Student: The target is a response regulator transcription factor from Burkholderiales, possibly just one domain of it: MNVLIVDDNQAAADLLRELLALQDHAAHCSYTAQQAIDAAAETAFDAALVDLVLPDLPGAELARRMRDQAGNKPLLLIAISGYGADEPGGTTAPGLFDHHLQKPIDFEDLDRILAPPAAR

The starting binder is a nanobody: DVQLVESGGGLVQPGGSLRLSCAASGFDPNYYTLGWFRQAPGKEREFIGAILWGLGSPYYAVSEKGRFTISRDNSKNTLYLQMNSLRPEDTAVYYCAAVRIIVGGMENPGNWSYWGQGTLVTVSS

Here is the predicted structure of the unmutated complex.
Amino acid sequence: MNVLIVDDNQAAADLLRELLALQDHAAHCSYTAQQAIDAAAETAFDAALVDLVLPDLPGAELARRMRDQAGNKPLLLIAISGYGADEPGGTTAPGLFDHHLQKPIDFEDLDRILAPPAAR
Amino acid sequence: DVQLVESGGGLVQPGGSLRLSCAASGFDPNYYTLGWFRQAPGKEREFIGAILWGLGSPYYAVSEKGRFTISRDNSKNTLYLQMNSLRPEDTAVYYCAAVRIIVGGMENPGNWSYWGQGTLVTVSS
Repeated sequence: MNVLIVDDNQAAADLLRELLALQDHAAHCSYTAQQAIDAAAETAFDAALVDLVLPDLPGAELARRMRDQAGNKPLLLIAISGYGADEPGGTTAPGLFDHHLQKPIDFEDLDRILAPPAAR
Repeated sequence: DVQLVESGGGLVQPGGSLRLSCAASGFDPNYYTLGWFRQAPGKEREFIGAILWGLGSPYYAVSEKGRFTISRDNSKNTLYLQMNSLRPEDTAVYYCAAVRIIVGGMENPGNWSYWGQGTLVTVSS
């Protein structure tokens, strides 16, 4: 998959890119919402990992803009936060994100989300 | 289950070097991080660094000044800590630890699932 990582923690974003490369995903790091917007304008991504807390724009608002830009094209959106999906800091609009990962991110869980469906 | 056994601790003079080993078993190399912590007398457990087993690239605590090197031997399932230019303040019990690969919070001992028994390093004249 082509994966966009949006996290203002550069070390965490860079590590995720390296881990995703081990699973043959091409990942691009953006450390601000604006960088993510610029990257999405240049490249069609299959998935995006979006930190809900970013320095310039809330991650939920970035995700909404990415949904609008994608139109009918498939886009897997994964929320990342320090909170659970049902906690006040982790709550997002229904249907905006396909998955939610609480920090610290378990890489096996992410890998499972990004894996293609098992062949029959 | 993951099992971890440290060895190589002992008494060393200031300025000396020591290499610790951690024999590890029972983990999936694609999904595990192994690392080193230490606990000096009267202090909390302190992160030194870690290695994502599949990548083989080490990560060090921000406070680490380059005197310690983490490596692994995949054929022997062994994690190493090479310690150089040792000082009396490096006196501690050194622990090998393992956890599923996580992103963020690696320096928090509470996020790590498996621990060795520890090996004592004493730096003294």

How does it sit?

Tutor: The structures and outcomes here all come from prediction, and none from measurement. The binder's CDR3 loop lies along a target loop, with backbone hydrogen bonds from binder I101 to target F107 and from binder V103 to target I105. Those two binder side chains also reach the target helix bearing A12, L15, L16 and L19. CDR2 meets the target at L15, E18, L19 and L22, while binder R100 and Y31, the latter in CDR1, face an acidic patch around target E108.

Student: Binder V103 rests against target A12, L15 and L16. What does V103D do?

Tutor: The design is less likely to bind, by the model, and has no reliable pose. Aspartate probably pays a price for giving up water among nonpolar side chains. The start remains the running best.

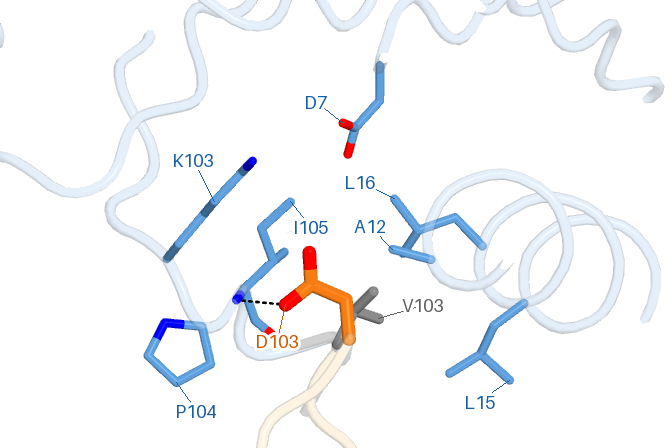
V103D near target A12, L15 and L16, with the old side chain gray, the new one orange and target residues blue. These views use one predicted model apiece and draw its polar contacts as dashes; a bond that most other predictions lack is treated as absent in the text.

Student: Next door, binder I102 leans on target P104. What about I102T?

Tutor: Binding becomes less likely, by the model, so isoleucine stays. There is no dependable pose to inspect, but threonine is smaller and more polar, and may cover the proline ring less well.

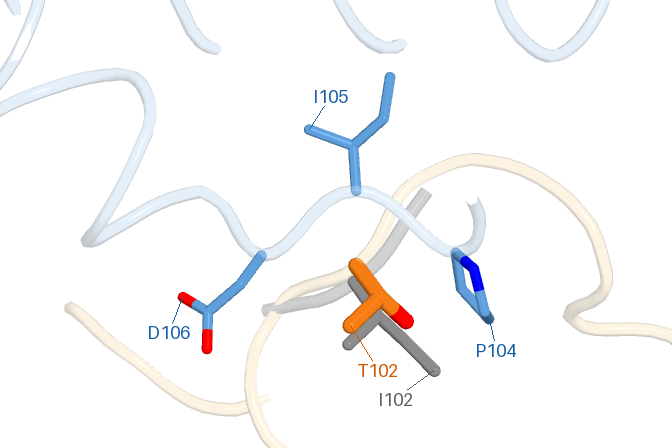
I102T beside target P104, I105 and D106.

Student: How does G54R+I102M+V103L fare? Binder G54 grazes target L22, while I102 and V103 meet target P104 and the helix, respectively.

Tutor: The model makes this design far less likely to bind and cannot place it with confidence. Reshaping two neighbouring CDR3 side chains could spoil their fit, or arginine could sit poorly beside a leucine. The effects cannot be separated, and none of the changes is kept.

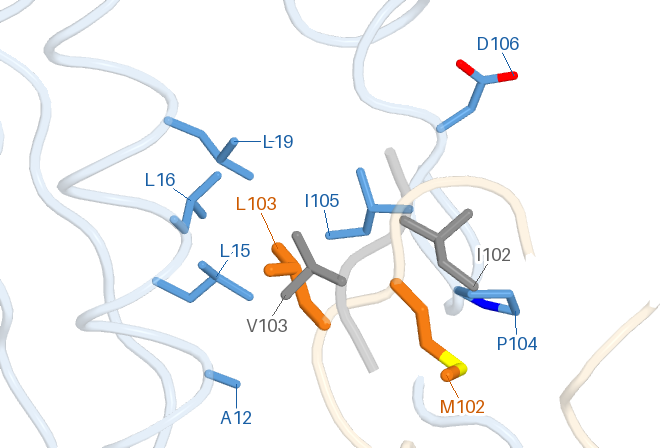
V103L and I102M with target A12, L15, L16 and P104.

Student: Binder Y59 hydrogen-bonds to target E18, binder I101 contacts target L19 and F107, and binder G104 just brushes target P104. What follows from Y59V+I101D+G104F?

Tutor: A design far less likely to bind, by the model, with no settled pose, so the start stands. Valine cannot make tyrosine's hydrogen bond, aspartate brings charge to a nonpolar patch, and phenylalanine needs much more room than glycine. Any of these might contribute.

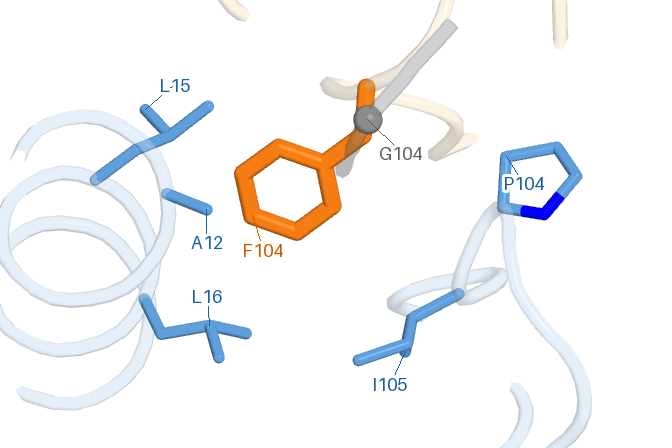
G104F laid onto the earlier design's pose, near target A12, L15 and P104.

Student: Consider Y31K+S57T+V103I. Binder Y31 touches target F107, E108 and D111, hydrogen-bonding to the last. Binder S57 has no steady contact, and V103 sits against the target helix.

Tutor: This one is more likely to bind, by the model, and becomes the running best. Binder I103 keeps valine's contacts and adds packing against target I105 and F107. Binder K31 only skims target E108, and T57 still has no lasting partner. Elsewhere, binder N111 meets target P104, and binder R100 loses some acidic contacts but also its closeness to the like-charged target R112. Isoleucine's extra carbon plausibly fills the hydrophobic pocket better, though no change can take the credit alone.

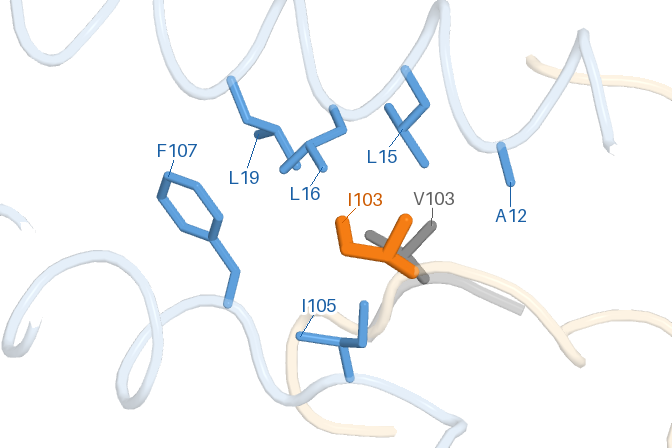
V103I among target A12, L15, L16, I105 and F107.

Student: With binder I103 in that pocket and binder N111 on target P104, what does I103L+N111Y give?

Tutor: By the model, it is less likely to bind, and both changes are dropped. Binder Y111 touches target Y83 and P104, but binder L103 packs only against target L16 and I105, keeping its backbone bond. Binder Y59 also lets go of target L15 and E18. Leucine's different branching may fit the pocket less well, although the tyrosine could matter too.

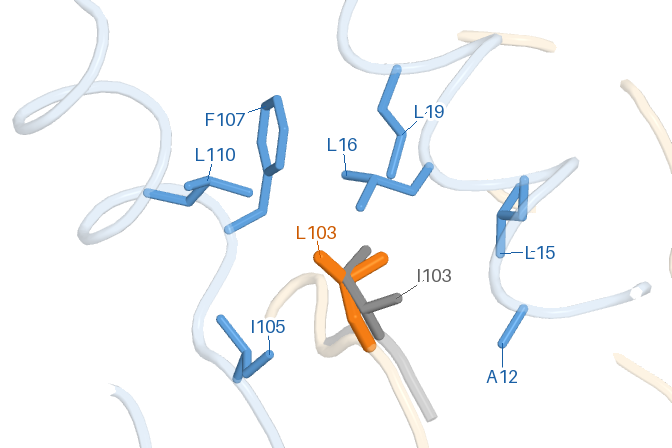
I103L with target A12, L15, L16, I105 and F107.

Student: Binder R100 forms salt bridges with target D106 and E108, and binder G104 lightly touches target A12 and P104. And R100M+G104D?

Tutor: That design is far less likely to bind, by the model, and is set aside without a trustworthy pose. Methionine cannot form salt bridges, and aspartate adds bulk and negative charge near target D7. Either could be responsible.

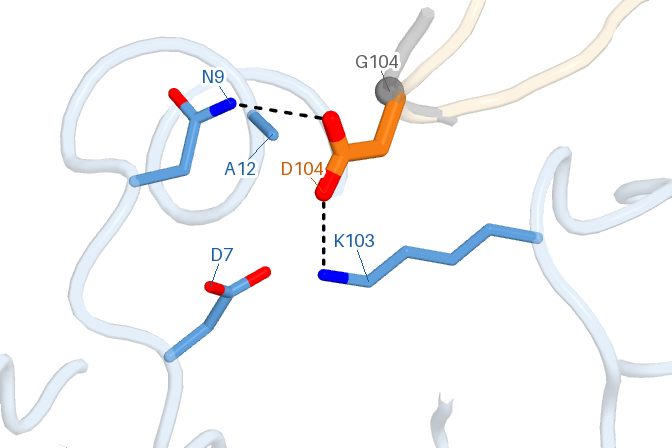
G104D near target D7, N9, A12 and K103.

Student: What of I103D alone? The isoleucine contacts target A12, L15, L16, I105 and F107.

Tutor: The model rates binding far less likely and finds no convincing placement. As with V103D, the likely cost is a charge in a hydrophobic pocket. The running best is unchanged.

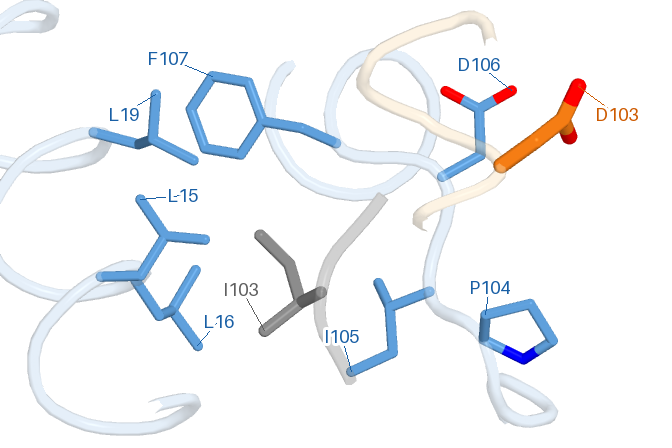
I103D laid onto the earlier design's pose, near target L15, L16, I105 and F107.

Student: In CDR2, G54 now has no steady contact, while Y59 lies on target L15 and hydrogen-bonds to target E18. How does G54I+Y59R do?

Tutor: It is more likely to bind, by the model, and takes over as the running best. Binder I54 reaches target L22, and binder R59 stays on target L15 without the hydrogen bond. Binder R100 gains packing on target E108, while binder I102 loses it on target I105. Added nonpolar contact may help, as may positive charge near target E18, but the two changes are not seen separately.

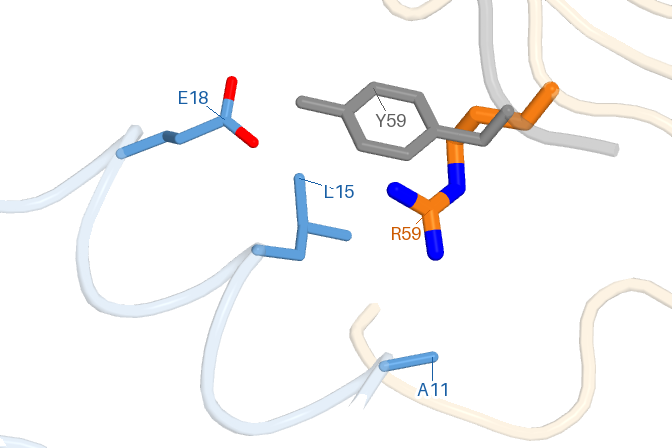
Y59R beside target A11, L15 and E18.

Student: Binder L52 touches target L15 and L19, and binder L55 touches target L19 and L22. What happens with L52M+L55F?

Tutor: The pair leaves the design less likely to bind, by the model, and is not carried forward. Both new residues keep the old contacts, and F55 adds target E18. However, binder I54 loses target L22, and binder I103 trades target L19 and F107 for L15. The longer or bulkier side chains may displace their neighbours.

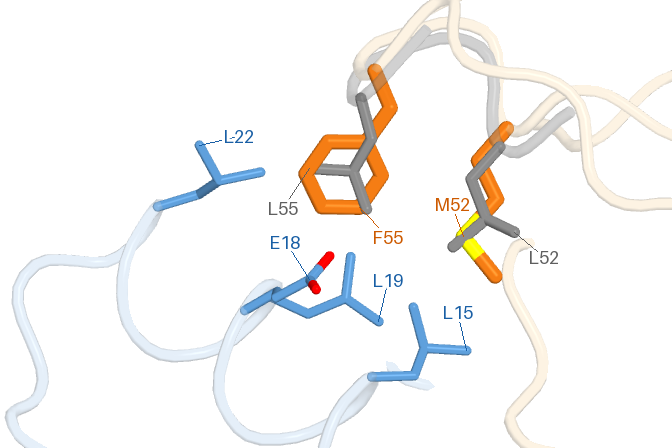
L55F and L52M along target L15, E18, L19 and L22.

Student: In the running best, I103 meets target A12, L16, L19, I105 and F107. What about I103E?

Tutor: Far less likely to bind, by the model, with no clear pose. Glutamate reaches farther than aspartate, but presumably has the same trouble burying its charge. Isoleucine stays.

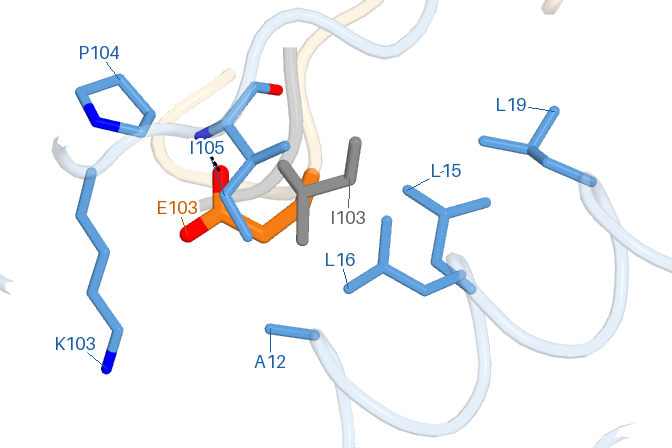
I103E near target A12, L16, L19 and I105.

Student: And I103L by itself, starting from those same contacts?

Tutor: The model again finds binding far less likely, so the running best holds. Binder L103 keeps its backbone bond and touches target L15, L16 and I105, but loses target A12, L19 and F107. Leucine and isoleucine are equal in size, which suggests that the pocket selects for shape, perhaps the branching next to the backbone that isoleucine shares with valine.

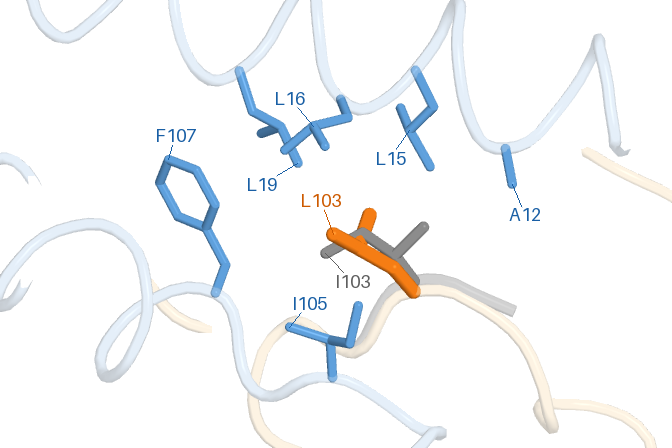
I103L among target A12, L15, L16, L19, I105 and F107.

Student: Binder I101 lies against target L19 and F107 and bonds to the latter's backbone. How does I101T compare?

Tutor: It is less likely to bind, by the model, and is not kept. The backbone bond survives, but both side-chain contacts go. Binder K31 gains a salt bridge to target E108 and binder I102 regains target I105, apparently too little to replace the nonpolar packing.

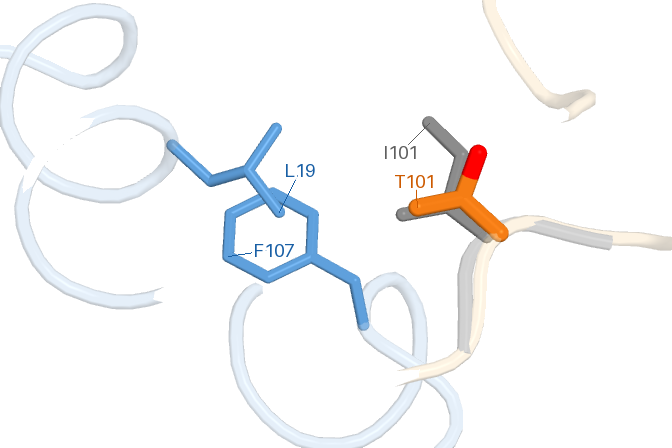
I101T beside target L19 and F107.

Student: I101Q+I103L alters two binder residues that both touch target L19 and F107. What is the result?

Tutor: By the model, binding is far less likely, and the pose is uncertain. I103L alone already carries a large predicted cost, so glutamine's share is unclear, though a polar amide seems ill suited here. Both isoleucines remain.

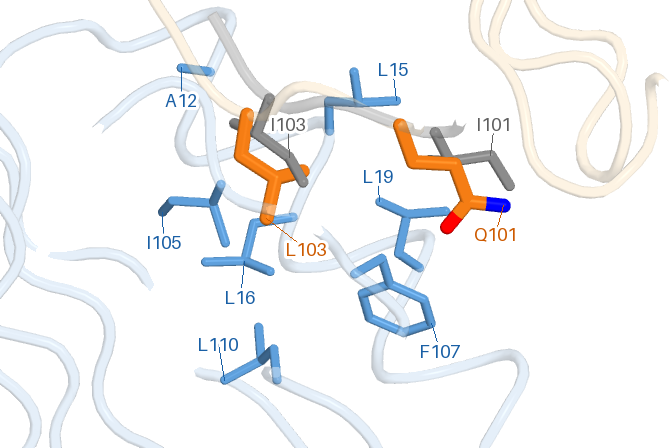
I103L and I101Q with target L15, L16, L19 and F107.

Student: Back in CDR2, L52 rests on target L15 and L19. What does L52A do?

Tutor: The design is more likely to bind, by the model, and is the new running best. Alanine makes no steady contact itself. Binder K31 gains a salt bridge with target E108, binder L55 reaches target E18, and binder I102 meets target I105, while binder I103 loses target L19 and F107. A smaller residue may let the loops settle differently, but the contacts do not clearly explain the gain.

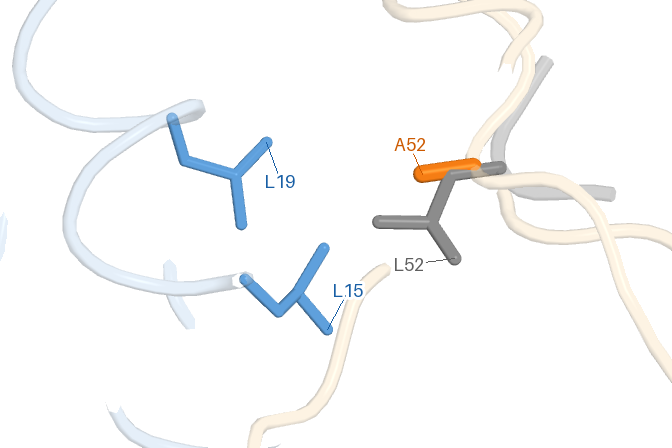
L52A facing target L15 and L19.

Student: Binder I102 now covers target P104 and I105. What about I102N?

Tutor: That makes binding far less likely, by the model, so I102 is retained. Asparagine touches target P104 but loses target I105. Binder I103 shifts from target L15 to L19 and F107, and binder N111 meets target P104. Together with I102T, this suggests that the position needs a nonpolar side chain, though the modest contact shifts hardly account for so large a drop.

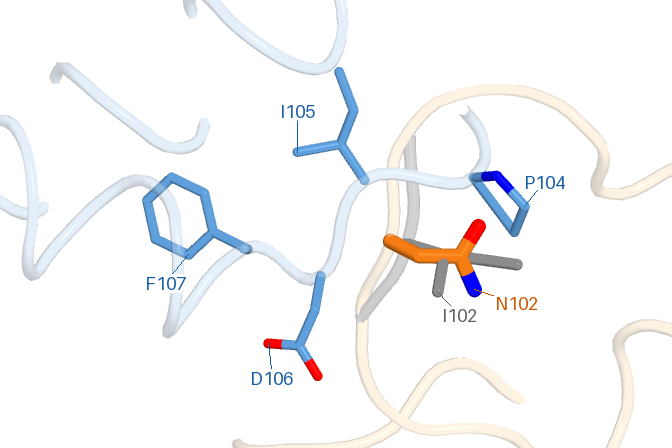
I102N beside target P104, I105, D106 and F107.

Student: How does R59K+R100Y+I102Y fare? Binder R59 touches target L15 and now forms a salt bridge with target E18. Binder R100 pairs with target D106 and E108, and binder I102 lies on target P104 and I105.

Tutor: The model judges it far less likely to bind and offers no firm pose, leaving the running best in place. Tyrosine removes the charge at binder position 100 and may be too bulky at 102, while lysine keeps the charge at 59 with different geometry. The blame cannot be divided.

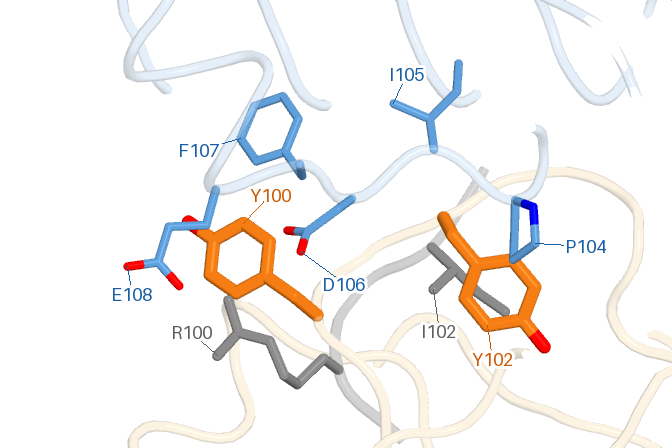
I102Y and R100Y along target P104, I105, D106 and E108.

Student: Which design comes out best overall?

Tutor: The one carrying Y31K+L52A+G54I+S57T+Y59R+V103I. By the model, it is far more likely to bind than the start, and its interface is confidently predicted. Its sequence is: DVQLVESGGGLVQPGGSLRLSCAASGFDPNKYTLGWFRQAPGKEREFIGAIAWILGTPRYAVSEKGRFTISRDNSKNTLYLQMNSLRPEDTAVYYCAAVRIIIGGMENPGNWSYWGQGTLVTVSS

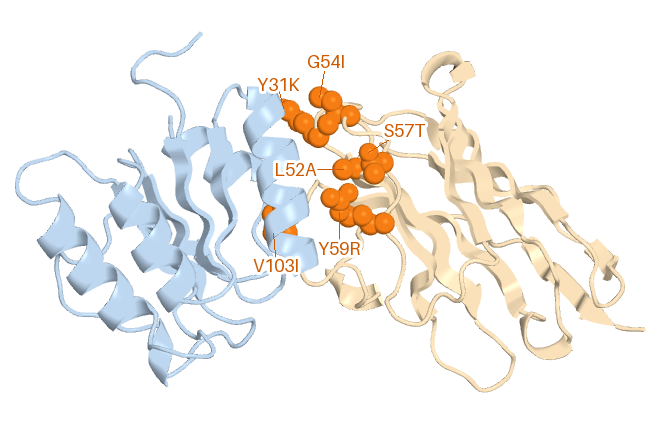
The whole final complex, with the target pale blue, the binder pale orange and side chains that differ from the start as orange spheres.

Student: So what does this target want from a binder?

Tutor: The predictions favor a hydrophobic CDR3 stretch held by backbone hydrogen bonds, from binder I101, I103 and G105 to target F107, I105 and Y83, respectively. Isoleucine is the preferred residue among those tried at binder positions 101 to 103. The first covers target L19 and F107, the second target P104 and I105, and the third fits among target A12, L15, L16 and I105.

Around that core, the favored design sets positive side chains against acids: binder R100 with target D106 and E108, binder K31 with target E108, and binder R59 with target E18. Nonpolar binder I54 and L55 cover target L22. These outer positions change only in combinations, so their individual worth is less certain, whereas a small alanine at binder position 52 is favored on its own.

The predictions argue against acidic residues at binder position 103, polar ones at 101 or 102, and even leucine at 103, where shape appears to matter as well as hydrophobicity.